The binder covers a largely hydrophobic surface of an (S)-ureidoglycine aminohydrolase cupin domain-containing protein from Actinomycetes. This surface spans a proline-rich loop, several strands and a helix near the C-terminus, with an acidic loop at one edge. The starting binder has 63 residues in three helices, the third supplying most of the contacts.

Target sequence: MTTPHPVPAQRDHIEGRNLPPMAMWPAEMMPRPIASNRNAVWYAGEELISCVYEADDGTVAFTDLPYDEHVHILNGRAVLTSSDGRVDTYGPGDWFVAPKGWSGTWEMTGGYRELIVFHAASLVKAAKEWGID

Starting binder: SFDWFEELLEELKKYFEKHGMDFEDFSENFDEFVKDFAKNIKDPKKIYIFVVILMIYLQYRNQ

This is the structural model for those sequences.
Amino acid sequence: MTTPHPVPAQRDHIEGRNLPPMAMWPAEMMPRPIASNRNAVWYAGEELISCVYEADDGTVAFTDLPYDEHVHILNGRAVLTSSDGRVDTYGPGDWFVAPKGWSGTWEMTGGYRELIVFHAASLVKAAKEWGID
Amino acid sequence: SFDWFEELLEELKKYFEKHGMDFEDFSENFDEFVKDFAKNIKDPKKIYIFVVILMIYLQYRNQ
Repeated sequence: MTTPHPVPAQRDHIEGRNLPPMAMWPAEMMPRPIASNRNAVWYAGEELISCVYEADDGTVAFTDLPYDEHVHILNGRAVLTSSDGRVDTYGPGDWFVAPKGWSGTWEMTGGYRELIVFHAASLVKAAKEWGID
Repeated sequence: SFDWFEELLEELKKYFEKHGMDFEDFSENFDEFVKDFAKNIKDPKKIYIFVVILMIYLQYRNQ
């Protein structure tokens, strides 16, 4: 049994350096295509998963999010337009939750970078429901 | 190694077997694999979940 210790996010990731390349979202999910994006999973424990995600300017459409995502904006600007037409805008230092069930578009501009936290068991549950088909 | 990670890998492998896809080959063709998956599934919720799982898997595989 190893003693657990605190795990810090890497400063270079938070500041937008050395983020590993990430596969692009499918074209049908991007009303405005993102040229490239990158993501580091800096923590993946028994309960929580956290990533730093960065994208070139563009927009991604999400349908019926499978779980809550806690989001901290590190750089740039997020404009979320929910399926009922409500628009919410966030900049550096803002945080919010994109809740389970949310549908809408997520516009990313200005060197967009975010810190994300979500629940590991909720991802597993969603993946198991995915496998039913 | 975490129990939830092993569960995620098992679900991913089940999907590949069900759809006749080769799990072992995707790491070098990640973008192409996601594109092919999206064409086959066409369910945005499932596509989102798949992208997240794949992102986590590739992160751990390369460590």

All structures and outcomes here are computed predictions, unverified by experiment. Every swap is made in the binder, and each mutant is built on and compared with the current lead, the best design so far.

What does p.Tyr15Phe/p.Phe30Arg, in helices 1 and 2, do to the starting binder?

Prediction: Predicted affinity increases. Phe15 gives up the tyrosine's contact with target Trp130. Arg30 keeps the phenylalanine's contact with target Ala23 and also reaches target Pro21. A long, flexible side chain may suit this loop, though neither swap is tested alone. Both enter the current lead.

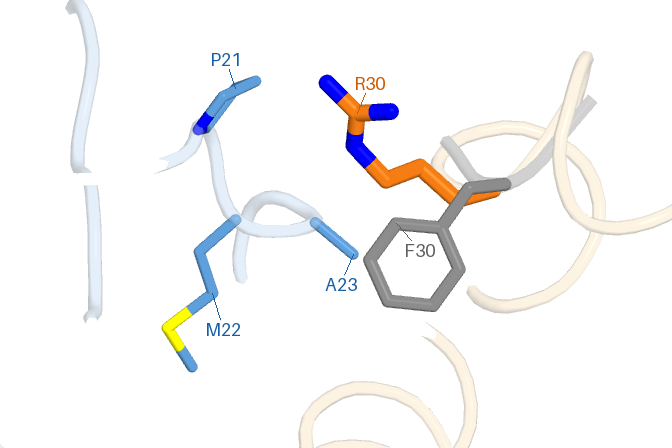
p.Phe30Arg beside target Pro21, Met22 and Ala23, with the old side chain gray, the new one orange and target residues blue. Throughout, dashed lines are the polar contacts of just the one model drawn; the discussion ignores those that don't recur across predictions.

How does p.Phe2Arg/p.Lys45Asn, in helices 1 and 3, compare?

Prediction: Modelled affinity decreases, so the mutant is dropped. Arg2 loses the phenylalanine's contacts with target Gly45 and Glu46. Lys45 lay against target Asp64 and Pro66 and formed a salt bridge with Asp64; neutral Asn45 only hydrogen-bonds to that aspartate's backbone. Either loss could be responsible.

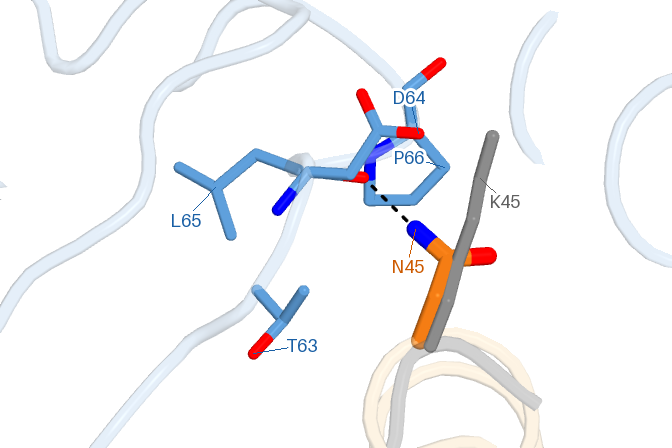
p.Lys45Asn near target Thr63, Asp64 and Pro66.

What follows from placing aromatic rings in helices 2 and 3 with p.Arg30Tyr/p.Leu54Phe?

Prediction: There is a decrease in predicted affinity, and the current lead stands. Tyr30 touches target Ala23 but not Pro21, and binder Asp31 loses its hydrogen bond to the target Met24 backbone. Leu54 only grazed target Ala23, and Phe54 finds no lasting partner. A looser hold on this loop is a plausible cause.

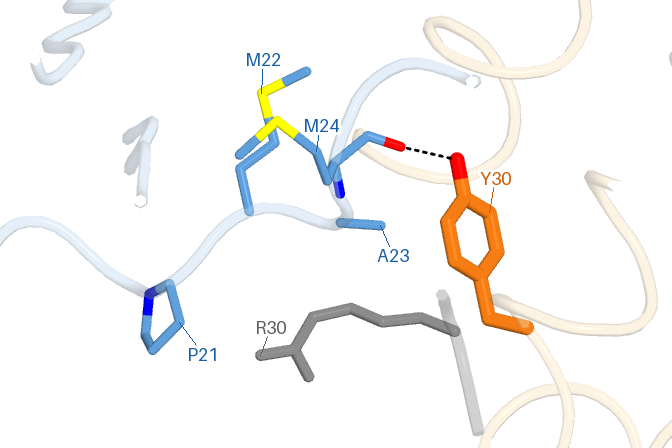
p.Arg30Tyr beside target Pro21 through Met24.

What happens with p.Phe26Val/p.Lys45Arg/p.Val51Ile, spread over helices 2 and 3?

Prediction: Predicted affinity increases greatly, and all three swaps carry forward. Arg45 keeps the salt bridge to target Asp64 and trades contact with target Pro66 for Thr63. Ile51 meets target Trp25 as valine did, with one more carbon to bury. Position 26 makes no consistent target contact either way. Binder Arg30 gains a hydrogen bond to the target Pro21 backbone, while binder Trp4 loses several contacts. Better charge pairing and packing may contribute, but no single swap can be credited.

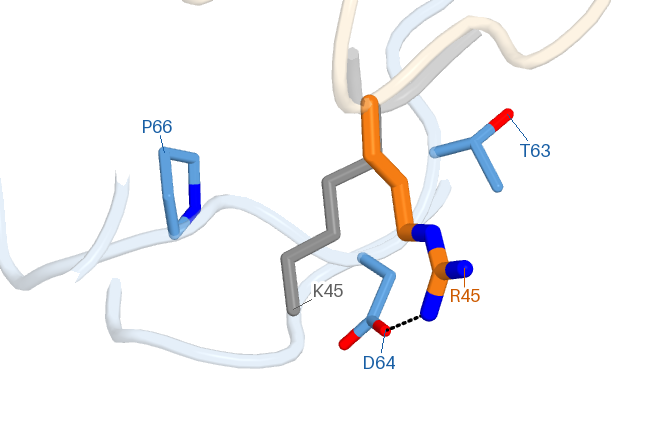
p.Lys45Arg near target Thr63, Asp64 and Pro66.

How does the binder respond to p.Leu8Ile/p.Met55Lys, in helices 1 and 3?

Prediction: Computed affinity increases, making this the current lead. Ile8 retains the leucine's contact with target Trp130 and adds Ala127. Lys55 lies along target Met22, Asn39 and Val41 as methionine did, and its amino group can donate a hydrogen bond, here to Asn39. Binder Ile56 also picks up target Val41. The gain could come from either swap.

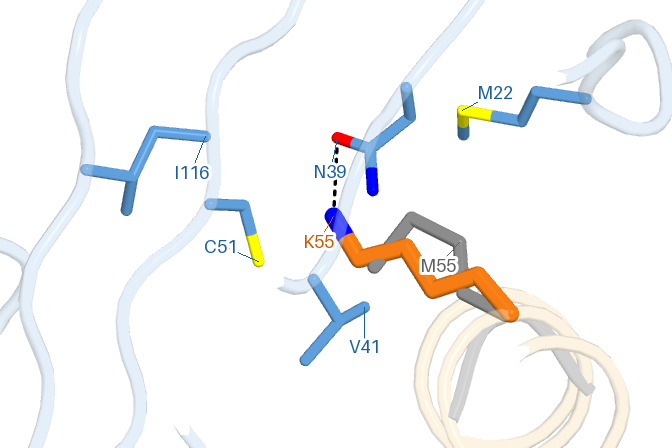
p.Met55Lys among target Met22, Asn39 and Val41.

What comes of shortening two helix 2 side chains with p.Asp31Ala/p.Ala38Gly?

Prediction: Predicted affinity decreases sharply, and the mutant is discarded. Its placement on the target is unreliable, so explanations rest on the old contacts. Alanine cannot replace the hydrogen bond from Asp31 to the target Met24 backbone. Glycine removes the methyl group that touched target Pro26 and may also loosen the helix.

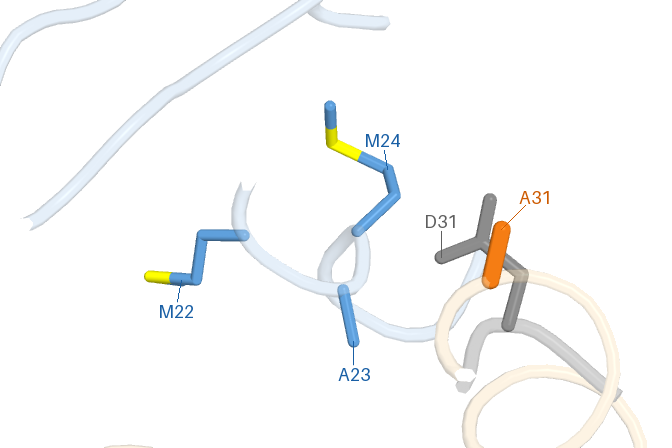
p.Asp31Ala beside target Met22, Ala23 and Met24.

How does p.Asp31Leu/p.Arg45His/p.Gln59Met, in helices 2 and 3, fare?

Prediction: Expected affinity decreases steeply, with no dependable binding arrangement, and the current lead stays. Three polar links are at stake: Asp31 to the target Met24 backbone, Arg45 to target Asp64, and Gln59 to the target Val41 backbone. Leucine and methionine are poor hydrogen-bond partners, and histidine is short and mostly uncharged, so each could contribute.

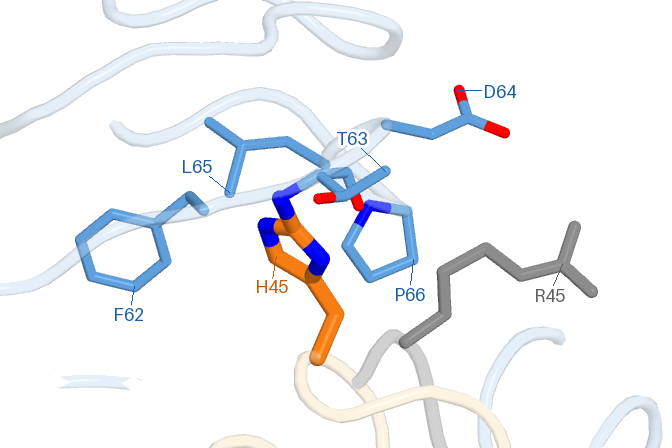
p.Arg45His near the target stretch from Phe62 to Pro66.

What is the effect of p.Arg45Tyr/p.Leu54Val/p.Ile56Arg, all in helix 3?

Prediction: A large decrease in predicted affinity rules it out. The model cannot place it with confidence. Tyr45 lacks the charge to pair with target Asp64, and Arg56 puts a charge where isoleucine met the hydrophobic target residues Val41 and Ile49. Both are likelier causes than Val54, which replaces a leucine at the interface's fringe.

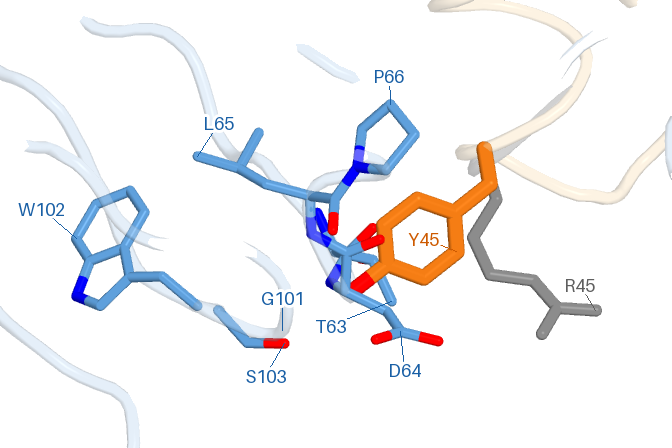
p.Arg45Tyr, laid onto the earlier design's pose, near target Thr63 through Pro66 and Trp102.

What if helix 3 takes three smaller residues, p.Tyr48His/p.Ile49Val/p.Lys55Ala?

Prediction: Predicted affinity is about the same, so nothing is adopted. His48 keeps target Trp25 and Phe62 but loses Leu65, Pro66 and the hydrogen bond to Glu69. Val49 keeps target Pro66, Ala126 and Ala127 and adds Trp130. Ala55 merely brushes target Asn39 and Val41, without the lysine's hydrogen bond. New contacts may compensate: binder Pro44 reaches target Met29, and binder Gln59 reaches target Pro20 and the Asn39 backbone.

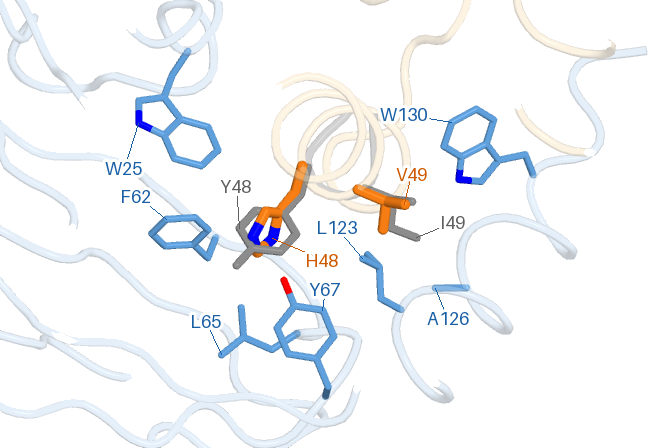
p.Tyr48His/p.Ile49Val among target Trp25, Phe62, Leu65, Ala126 and Trp130.

Where does p.Glu11Lys/p.Asp31Asn, in helices 1 and 2, leave the design?

Prediction: Modelled affinity holds roughly level, and the current lead remains. Glu11 had no persistent target contact, and Lys11 only skims target Ile132 and Asp133. Asn31 preserves the hydrogen bond to the target Met24 backbone, suggesting that this site needs a short polar group more than a negative charge.

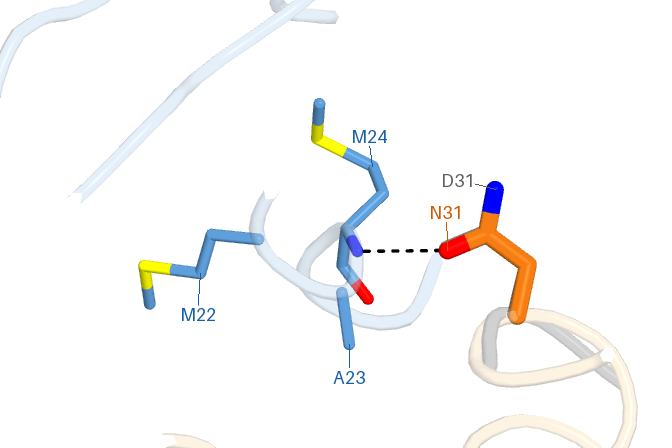
p.Asp31Asn beside target Met22, Ala23 and Met24.

What does trimming two helix 3 isoleucines with p.Ile47Thr/p.Ile49Val do?

Prediction: It makes little difference to predicted affinity and is not kept. Thr47 still touches target Pro26 and Met29, and Val49 again adds target Trp130 to the isoleucine's partners. Both replacements are beta-branched like isoleucine, which may preserve the fit.

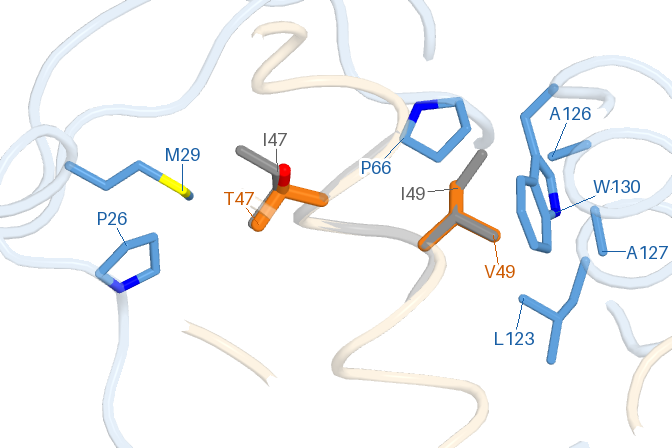
p.Ile47Thr/p.Ile49Val near target Pro26, Met29, Pro66 and Trp130.

What about p.Tyr48His/p.Ile49Val with Lys55 left in place?

Prediction: Computed affinity is essentially unchanged, as is the current lead. His48 retains only target Trp25 and Phe62, while Val49 exchanges target Ala126 for Trp130. This pair fares alike with lysine or alanine at binder position 55, so the lysine's hydrogen bond seems dispensable in this setting.

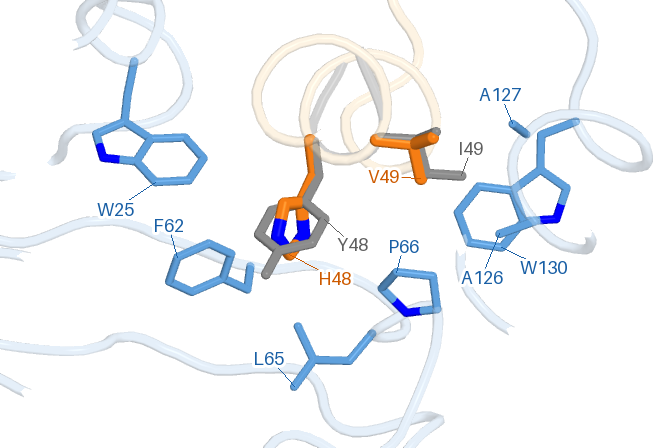
p.Tyr48His/p.Ile49Val near target Trp25, Phe62, Pro66 and Trp130.

How does p.Asp31Arg/p.Arg45Lys, in helices 2 and 3, turn out?

Prediction: Predicted affinity decreases heavily, and the mutant is set aside. No trustworthy placement emerges. Lys45 paired with target Asp64 in earlier designs, so suspicion falls more on Arg31, a long, positive side chain poorly suited to accepting a hydrogen bond from the target Met24 backbone. Reverting position 45 may add to the loss.

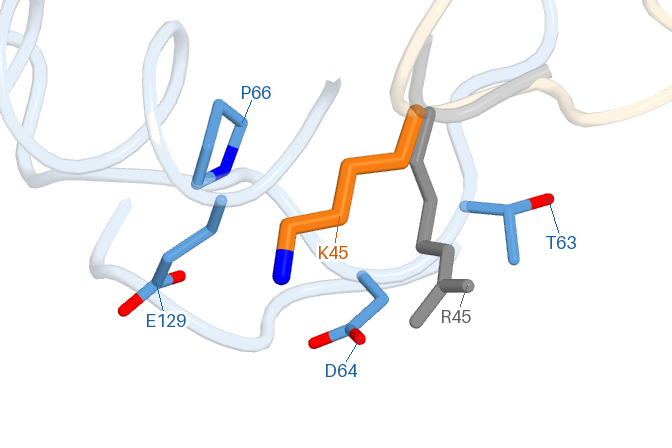
p.Arg45Lys near target Thr63, Asp64 and Pro66.

What results from p.Asp31Asn/p.Tyr60Glu, in helix 2 and late in helix 3?

Prediction: Expected affinity hardly moves, and the swaps are not retained. Asn31 maintains the bond to the target Met24 backbone. Neither tyrosine nor glutamate at position 60 stays in touch with the target, which may be why the added charge is tolerated.

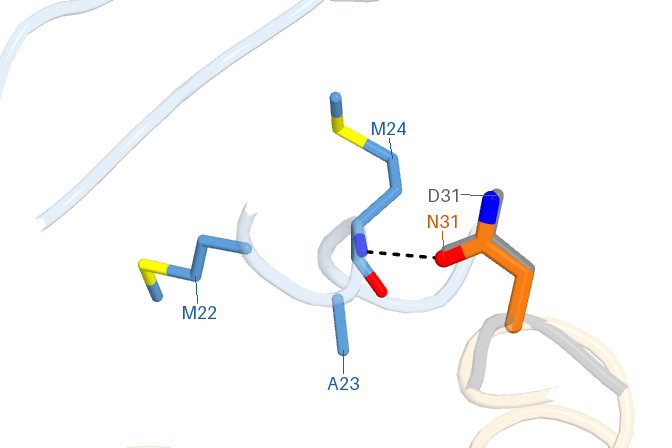
p.Asp31Asn next to target Met22 through Met24.

What happens when p.Asp31Asn/p.Tyr48His combines swaps from helices 2 and 3?

Prediction: The mutant about matches the current lead in predicted affinity and does not replace it. Asn31 holds the target Met24 backbone, and His48 stays against target Trp25 and Phe62. The tyrosine's bond to target Glu69 again appears optional, perhaps because a ring remains beside those aromatic residues.

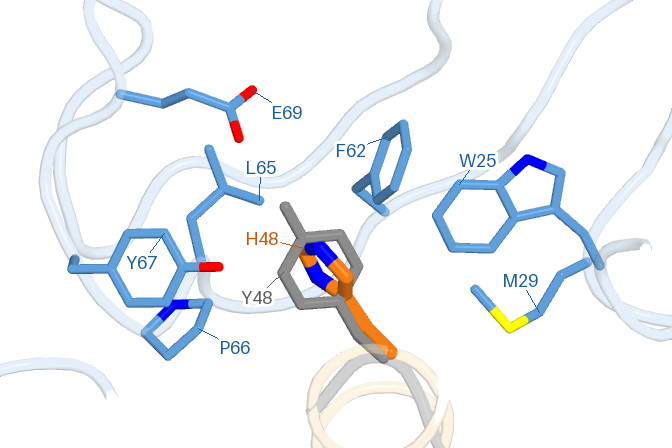
p.Tyr48His near target Trp25, Phe62, Leu65 and Glu69.

What is the outcome of p.Ala38Met/p.Val52Ile/p.Tyr60Arg, in helices 2 and 3?

Prediction: Modelled affinity decreases by a wide margin, so these swaps are left behind. The docking becomes uncertain. Ala38 sat against target Pro26, and Val52 against target Phe118 and Leu123, so larger residues may crowd either site. Position 60 had no regular target partner, making Arg60 a less obvious cause.

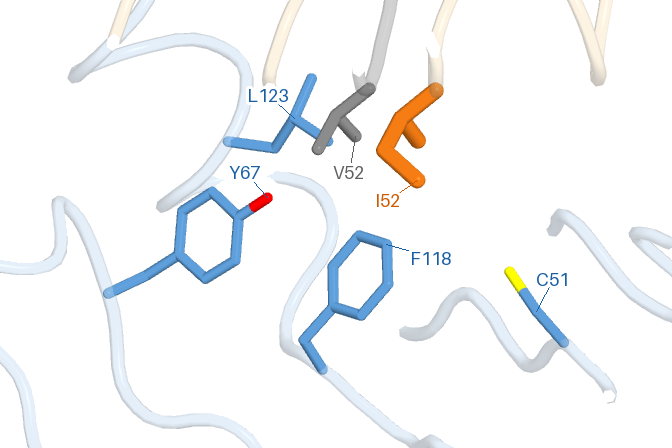
p.Val52Ile near target Tyr67, Phe118 and Leu123.

How does p.Ser1Ala/p.Lys46Ser/p.Lys55Arg, at the N-terminus and in helix 3, perform?

Prediction: The decrease in predicted affinity is large, and the current lead is kept. Position 1 stays clear of the target. Ser46 still touches target Trp130 but loses the lysine's hydrogen bond to its backbone. Arg55 leaves target Met22 and Val41 for Pro20, and hydrogen-bonds to the Pro21 and Asn39 backbones. The lost bond or the bulkier arginine may matter, but the contacts do not clearly explain so large a drop.

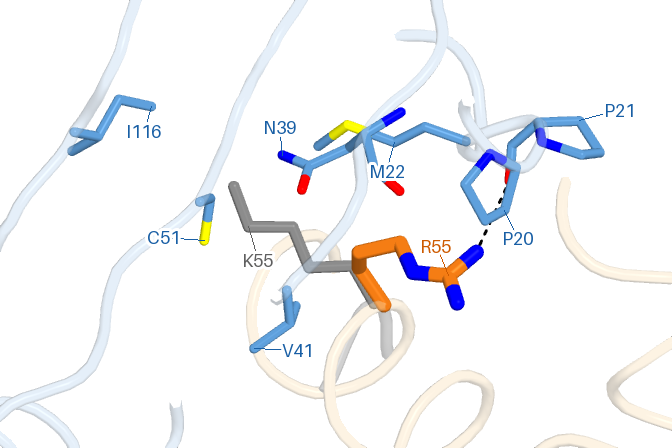
p.Lys55Arg among target Pro20, Pro21, Met22, Asn39 and Val41.

The best design overall carries p.Leu8Ile/p.Tyr15Phe/p.Phe26Val/p.Phe30Arg/p.Lys45Arg/p.Val51Ile/p.Met55Lys. Its predicted affinity is far above the starting binder's, and its interface is modelled with confidence.

Final binder: SFDWFEEILEELKKFFEKHGMDFEDVSENRDEFVKDFAKNIKDPRKIYIFIVILKIYLQYRNQ

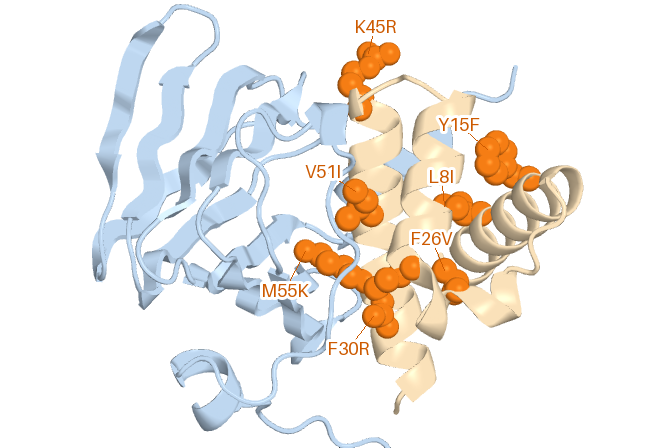
The final complex, with the target pale blue, the binder pale orange and side chains that differ from the start as orange spheres.

The predictions favor a hydrophobic interface carried by binder helix 3: a ring at 48 against target Trp25 and Phe62, beta-branched residues at 47 and 49, isoleucine at 51 beside target Trp25, valine at 52 against target Phe118 and Leu123, and isoleucine at 56 against target Val41 and Ile49. Binder Ile8, Leu12, Phe37 and Ile53 gather around target Trp130.

Around that core, they favor arginine at binder position 30 along the proline-rich loop, aspartate or asparagine at 31 for the target Met24 backbone, alanine at 38 against target Pro26, and arginine at 45 for target Asp64. The best design also keeps Lys46 and Gln59 bonded to the target backbone and has lysine at 55, where alanine seems tolerated.

Changes to avoid, though each was seen only alongside other swaps, are a nonpolar or long positive residue at binder position 31, loss of positive charge at 45, glycine or methionine at 38, extra bulk at 52, serine at 46, and arginine at 55 or 56.